# Mutations in a minibinder against GldH

The target is the gliding motility lipoprotein GldH from Bacteroidota.

Target sequence: MKQLGLLVFTALLVLGCDMNAGNAVYKEYTDIEDGKWYIKNAPTFTFTIEDASIPYNIYYNLRNSLSYGYYNLYLTRYLRDSSGKEIESRLDELLLMDPKTGKPNGDGLGDLFDHKFLMKRDYRFPKPGKYTIQLKQYMRQDPLLNIQSVGITVEKATPAN

Starting binder sequence: SKEEELKEAREALEELKEEYKELQAEVYKYNMETGGKNKEFVEEMKLLMRMFAAFAKMFQKAIANGDAAPMLAMMMKMLLEMMRKKLEEAQ

Backbone model:
Amino acid sequence: MKQLGLLVFTALLVLGCDMNAGNAVYKEYTDIEDGKWYIKNAPTFTFTIEDASIPYNIYYNLRNSLSYGYYNLYLTRYLRDSSGKEIESRLDELLLMDPKTGKPNGDGLGDLFDHKFLMKRDYRFPKPGKYTIQLKQYMRQDPLLNIQSVGITVEKATPAN
Amino acid sequence: SKEEELKEAREALEELKEEYKELQAEVYKYNMETGGKNKEFVEEMKLLMRMFAAFAKMFQKAIANGDAAPMLAMMMKMLLEMMRKKLEEAQ
Repeated sequence: MKQLGLLVFTALLVLGCDMNAGNAVYKEYTDIEDGKWYIKNAPTFTFTIEDASIPYNIYYNLRNSLSYGYYNLYLTRYLRDSSGKEIESRLDELLLMDPKTGKPNGDGLGDLFDHKFLMKRDYRFPKPGKYTIQLKQYMRQDPLLNIQSVGITVEKATPAN
Repeated sequence: SKEEELKEAREALEELKEEYKELQAEVYKYNMETGGKNKEFVEEMKLLMRMFAAFAKMFQKAIANGDAAPMLAMMMKMLLEMMRKKLEEAQ
């Protein structure tokens, strides 16, 4: 047990050299073909945690078009460890725009809106290794129209976060 | 002077972006309230919004290269007016 944990930790140190920017450990998007998100289409994001002794912030990334017809988006997320064991699942509601003003919650100047929503604050993974987050849309439509892409950002938490 | 022109251009770009964001929210709200049923409005508005974004990017690049680009500012103002008119006509 201790010898296996040490070997896994050592292997993950080699992978850590490929980190891109700033605090981000992982940032990945998947395109939703034609903006038609079927319930059966459950995008899965795989990332590696090299240092489980520190906290992380995990975010949803979302891009919708002007034609998206709801203020919100219900998602189910599934967090699994390297063995495929489910650590957590939860239904979240994301508010894509302010229901009072119509103001989008995201950024963008065109007809596409980019959003970043906090999923988990100061989360500590139980051990180093590979993890997956799977996302599943839970709106009333199948397919859900006008979601262009969905993604996950994992970054190291700062002390003030 | 040239530096004053660039300062004014940067301020104009930011003002245009702010006006756009307010109009963008109104357009989004209209489309939400109508359930996207006004397809011609949606498609025309998408085009205008894409053009605005493209001109904003060009204007930002021009300013970074030392060009105050008053024509780009004018074109962005025209696009905002076209968007407002289209929205008023739809309502």

All structures and outcomes here are computed rather than measured, with effects on binding inferred from how each predicted interface scores.

## 1. Ala56→Met

This candidate ranks about level with the starting design, which remains the running best. On the binder's second helix, Ala56 only grazes the target's Leu109, and the longer methionine does no more. Elsewhere, the binder's Tyr20 stops resting against Leu109, and its Gln24 trades a hydrogen bond to the target's Gly108 backbone for simple contact.

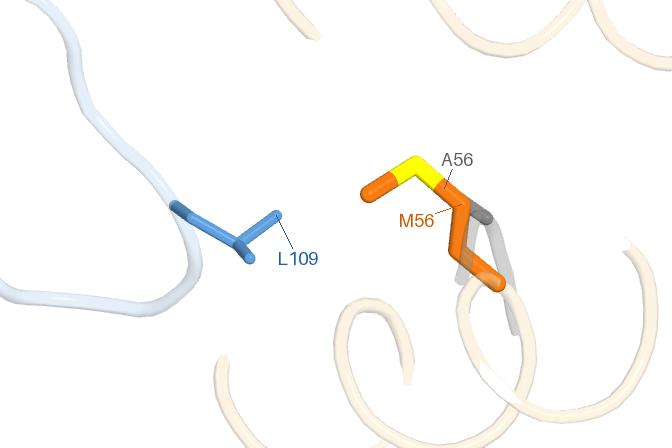
Ala56→Met beside the target's Leu109, with the old side chain in gray, the new one in orange and the target in blue. In every panel, a dashed line is a polar contact in that particular model; the text counts only contacts that most of the models share.

## 2. Lys46→Arg

Arginine here is expected to leave affinity much as it is. Lys46, on the second helix, hydrogen-bonds to the target's Ser67 and lies against its Asp111. Arginine gives up the Ser67 bond but forms a salt bridge with Asp111 and reaches the target's Leu66, apparently an even exchange. Lysine stays.

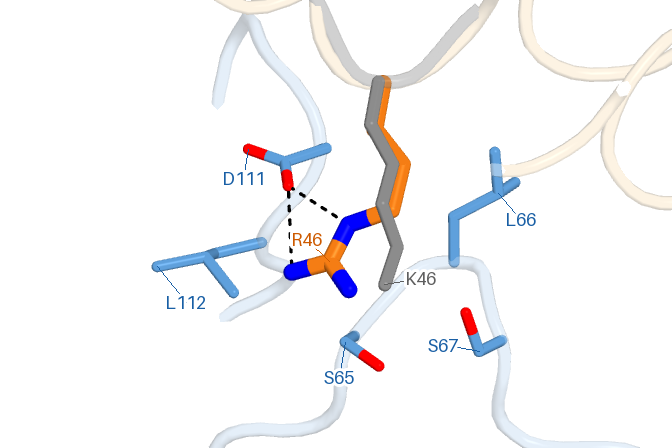
Lys46→Arg near the target's Leu66, Ser67 and Asp111.

## 3. Met45→Asn

The asparagine candidate comes out behind in the prediction and is dropped. Met45, also on the second helix, rests against Leu66 in a target loop. The mutant complex cannot be modelled with confidence, so its contacts are unknown. A short polar amide is plausibly a poorer neighbor for leucine than a flexible, nonpolar methionine.

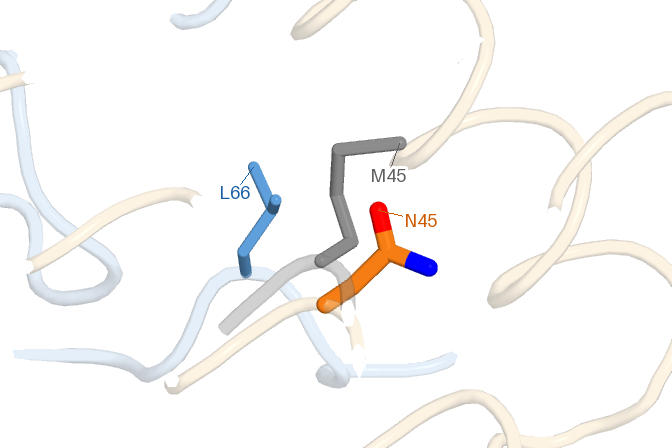
Met45→Asn beside the target's Leu66.

## 4. Lys29→His

Histidine ranks neither better nor worse, so it is not kept. From the first helix, Lys29 hydrogen-bonds to the backbone of the target's Lys100 and touches its Gly102. Histidine retains only the Gly102 contact, suggesting that the hydrogen bond contributes little.

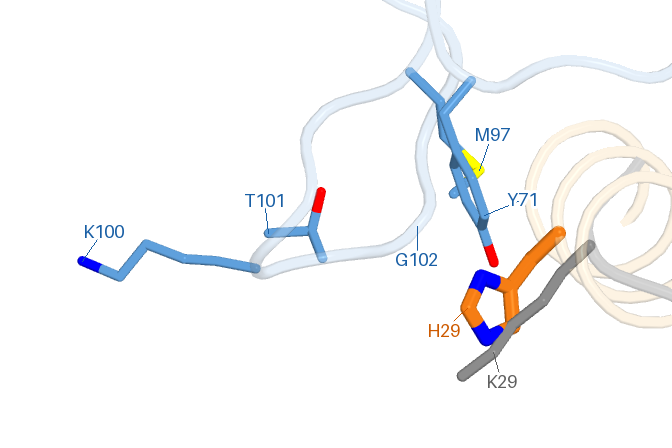
Lys29→His with the target's Lys100, Thr101 and Gly102.

## 5. Ala25→Ser

The prediction puts this candidate on a par with the running best. Ala25, on the first helix, meets the target's Lys103, and serine additionally touches the neighboring Gly102. There seems to be room for a hydroxyl but no reward for it, and alanine is retained.

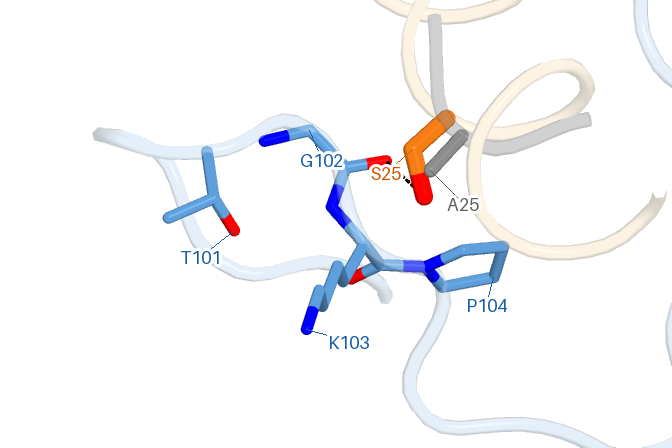
Ala25→Ser facing the target's Gly102, Lys103 and Pro104.

## 6. Met49→Gln

This mutation is expected to reduce affinity and is set aside. Met49 extends from the second helix to the target's Leu66, Gly110 and Asp111, spanning two loops. Glutamine yields no reliable model of the complex. Because the two side chains are similar in length, the likely problem is polarity: an amide is costly to shield from water unless it finds hydrogen-bond partners.

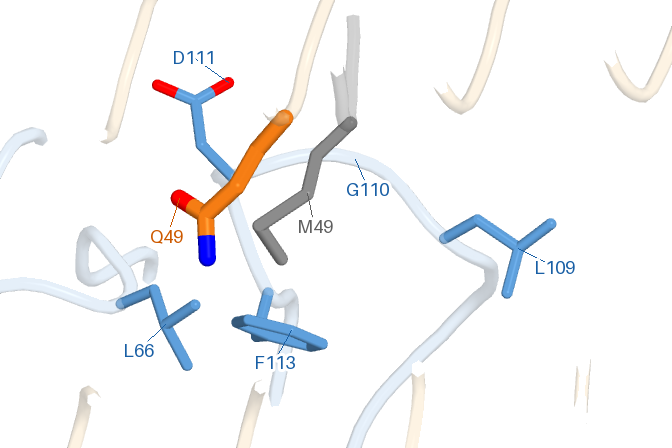
Met49→Gln among the target's Leu66, Gly110 and Asp111.

## 7. Ala53→Gln

The ranking hardly moves with glutamine at this second-helix position. Ala53 sits against the target's Leu109, and glutamine keeps that contact while extending to Gly110 in the same loop. Touching more of the target brings no evident advantage here, so the starting design is still the running best.

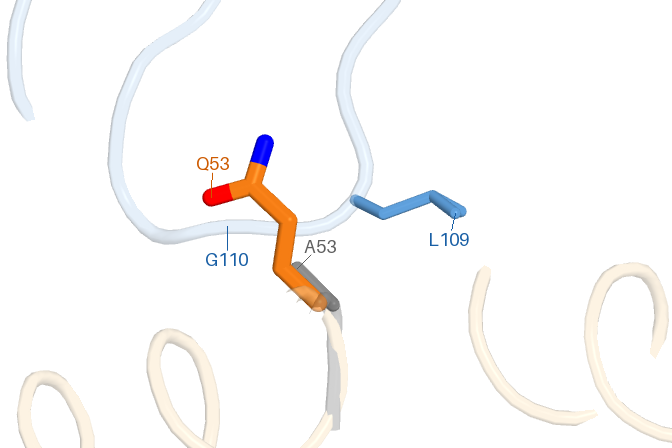
Ala53→Gln beside the target's Leu109 and Gly110.

## 8. Met32→Val

Valine comes out far ahead in the prediction, and this candidate becomes the running best. Met32, on the first helix, contacts the target's Gly69, Tyr70, Tyr71 and Met97. Valine keeps all but Tyr71 in this model, while the binder's Lys29 gains contact with Met97.

These modest changes do not by themselves explain so large an effect. One possibility is that compact valine fits the loop surface with less crowding, and has less freedom of motion to lose on binding than methionine.

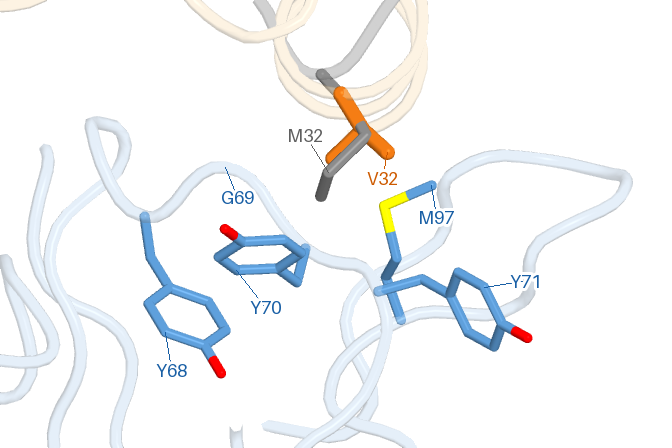
Met32→Val against the target's Gly69, Tyr70, Tyr71 and Met97.

## 9. Tyr20→Ala

Added to Val32, this mutation ranks better and is carried forward. Tyr20, on the first helix, leans on the target's Leu109 and hydrogen-bonds to the backbone of Leu109 and Gly110. Alanine scarcely reaches Leu109.

The gains appear elsewhere: the binder's Tyr28 bonds to the target's Tyr70 backbone, and its Lys46 to the target's Ser65. The binder's Asn31 shifts its hydrogen bond along the target backbone from Leu66 to Ser67, while its Lys29 and Met45 lose touch with the target's Gly102 and Leu66, respectively. Removing the bulky ring may let the whole binder settle more favorably.

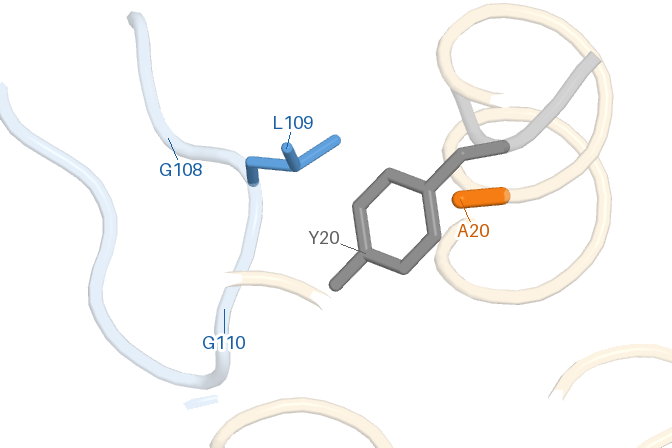
Tyr20→Ala next to the target's Gly108, Leu109 and Gly110.

## 10. Glu26→Gln

Predicted affinity is essentially unchanged, and the mutation is not adopted. Neither glutamate nor glutamine at this first-helix position makes lasting contact with the target, which probably explains why removing the charge matters so little.

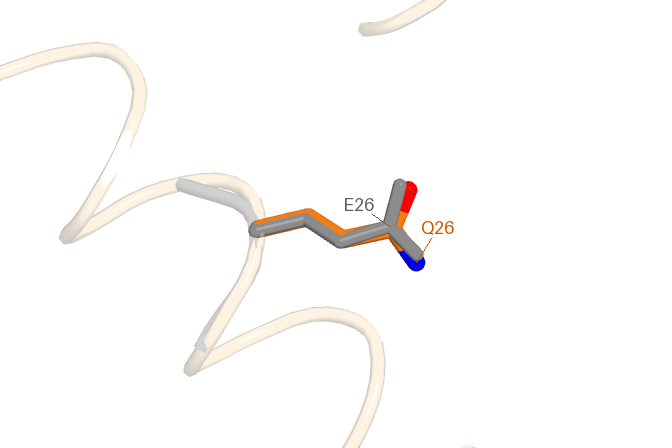
Glu26→Gln, with no target residue near enough to be drawn.

## 11. Gln24→Lys

Lysine is expected to enhance affinity, and it joins Ala20 and Val32 in the running best. From the first helix, Gln24 hydrogen-bonds to the target backbone at Gly108, Leu109 and Gly110, and lies against Leu109 and Phe113. Lysine bonds to that backbone at Gly108, Gly110 and Leu112, and runs alongside Asp111 and Phe113.

Its ammonium group probably suits a cluster of backbone carbonyl oxygens, and the nearby acidic Asp111 may favor the positive charge. The binder's Glu33 also gains a hydrogen bond to the target's Tyr71, while its Ala25 parts from the target's Lys103.

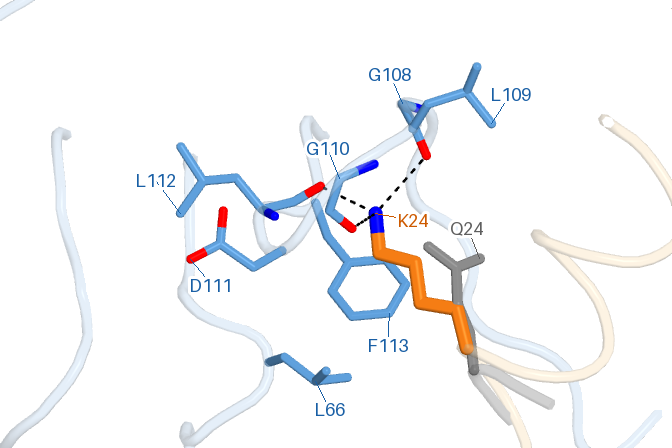
Gln24→Lys with the target segment from Gly108 to Phe113.

## 12. Val27→Tyr

This candidate ranks far worse than the running best, so valine stays. Both residues reach from the first helix to the target's Leu66, and the differences lie farther along that helix. The binder's Glu33 loses its bond to the target's Tyr71, its Val32 exchanges contact with the target's Gly69 for Met97, and its Tyr28 picks up the target's Leu96. The large ring may push the helix out of its preferred position.

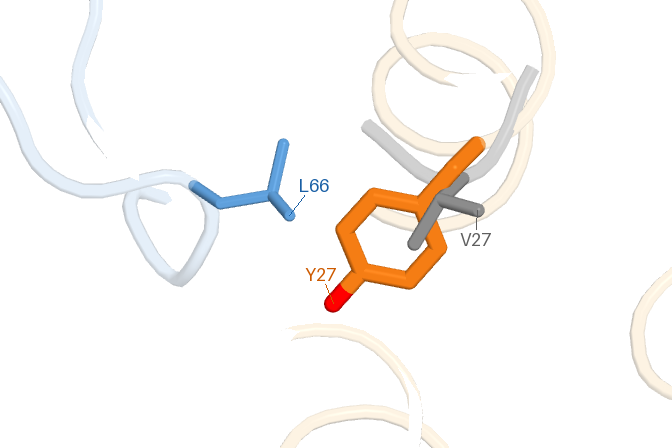
Val27→Tyr beside the target's Leu66.

## 13. Glu19→Gln

Glutamine comes out about even in the prediction, leaving the running best as it is. Position 19 is on the first helix and has no consistent target partner with either side chain, so its charge appears unimportant to the interface.

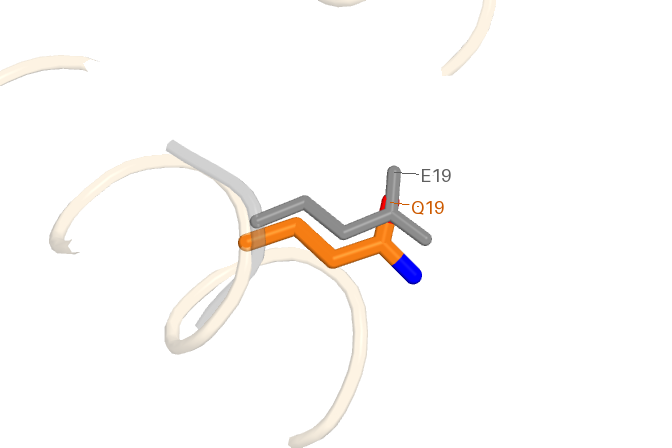
Glu19→Gln, with no target residue close enough to show.

## 14. Lys21→Ile

No real change in affinity is expected from isoleucine, and lysine is kept. Both side chains contact the target's Leu109 from the first helix. The hydrocarbon portion of lysine may already supply all the nonpolar surface this contact can use.

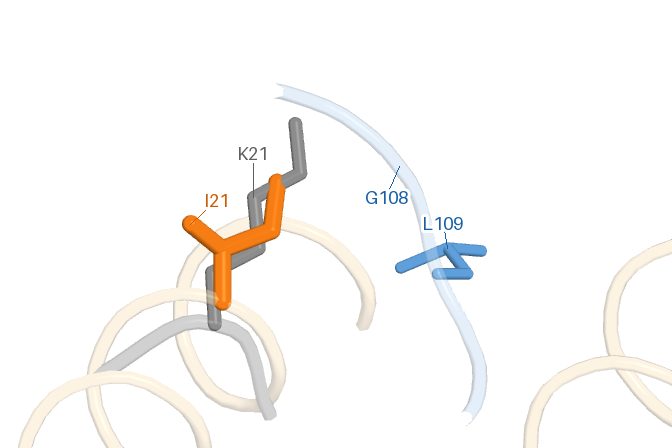
Lys21→Ile near the target's Gly108 and Leu109.

## 15. Val27→Trp

Tryptophan falls far behind in the prediction and is not carried forward. Like valine, it touches the target's Leu66, and the binder's Met49 gains contact with the target's Asp111. However, the binder's Val32 and Glu33 both lose their hold on the target's Tyr71, and its Lys46 no longer bonds to the target's Ser65. Tyrosine and tryptophan fare similarly, suggesting that position 27 has too little room for a large aromatic ring.

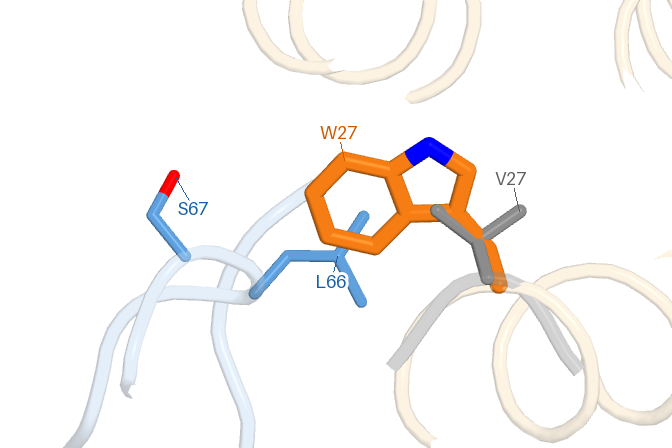
Val27→Trp beside the target's Leu66 and Ser67.

## The overall best and what the target favors

The overall best is candidate 11, which combines Met32→Val, Tyr20→Ala and Gln24→Lys. It ranks far better than the starting design, and its interface is predicted with confidence.

Final binder sequence: SKEEELKEAREALEELKEEAKELKAEVYKYNVETGGKNKEFVEEMKLLMRMFAAFAKMFQKAIANGDAAPMLAMMMKMLLEMMRKKLEEAQ

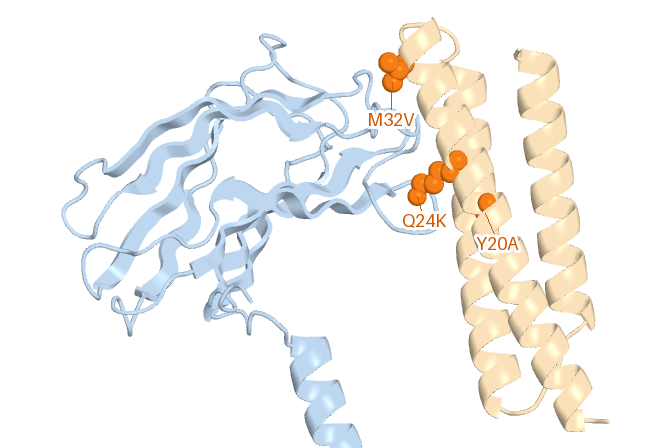
The final complex, with the target in pale blue, the binder in pale orange and the side chains of Ala20, Lys24 and Val32 as orange spheres.

The predictions favor a binder that lays two helices across a site made mostly of loops. On the first helix, they prefer compact valine at position 32 against the target's Gly69, Tyr70 and Tyr71, small alanine at 20, and lysine at 24 to bond with the target backbone at Gly108, Gly110 and Leu112. The binder's Tyr28 nestles among the target's Tyr71, Met97, Pro104 and Phe113, and its Asn31 and Glu33 add hydrogen bonds, although no candidate tests these three.

On the second helix, methionine is favored over the polar amides tried at 45 and 49, though both comparisons use the starting design and Met45 makes no steady contact in the final one. Lysine and arginine serve about equally at 46, near the target's Asp111, which also forms a salt bridge with the binder's untested Arg50.

Besides those amides, the predictions argue against excess bulk on the first helix, above all a large aromatic in place of Val27 opposite the target's Leu66.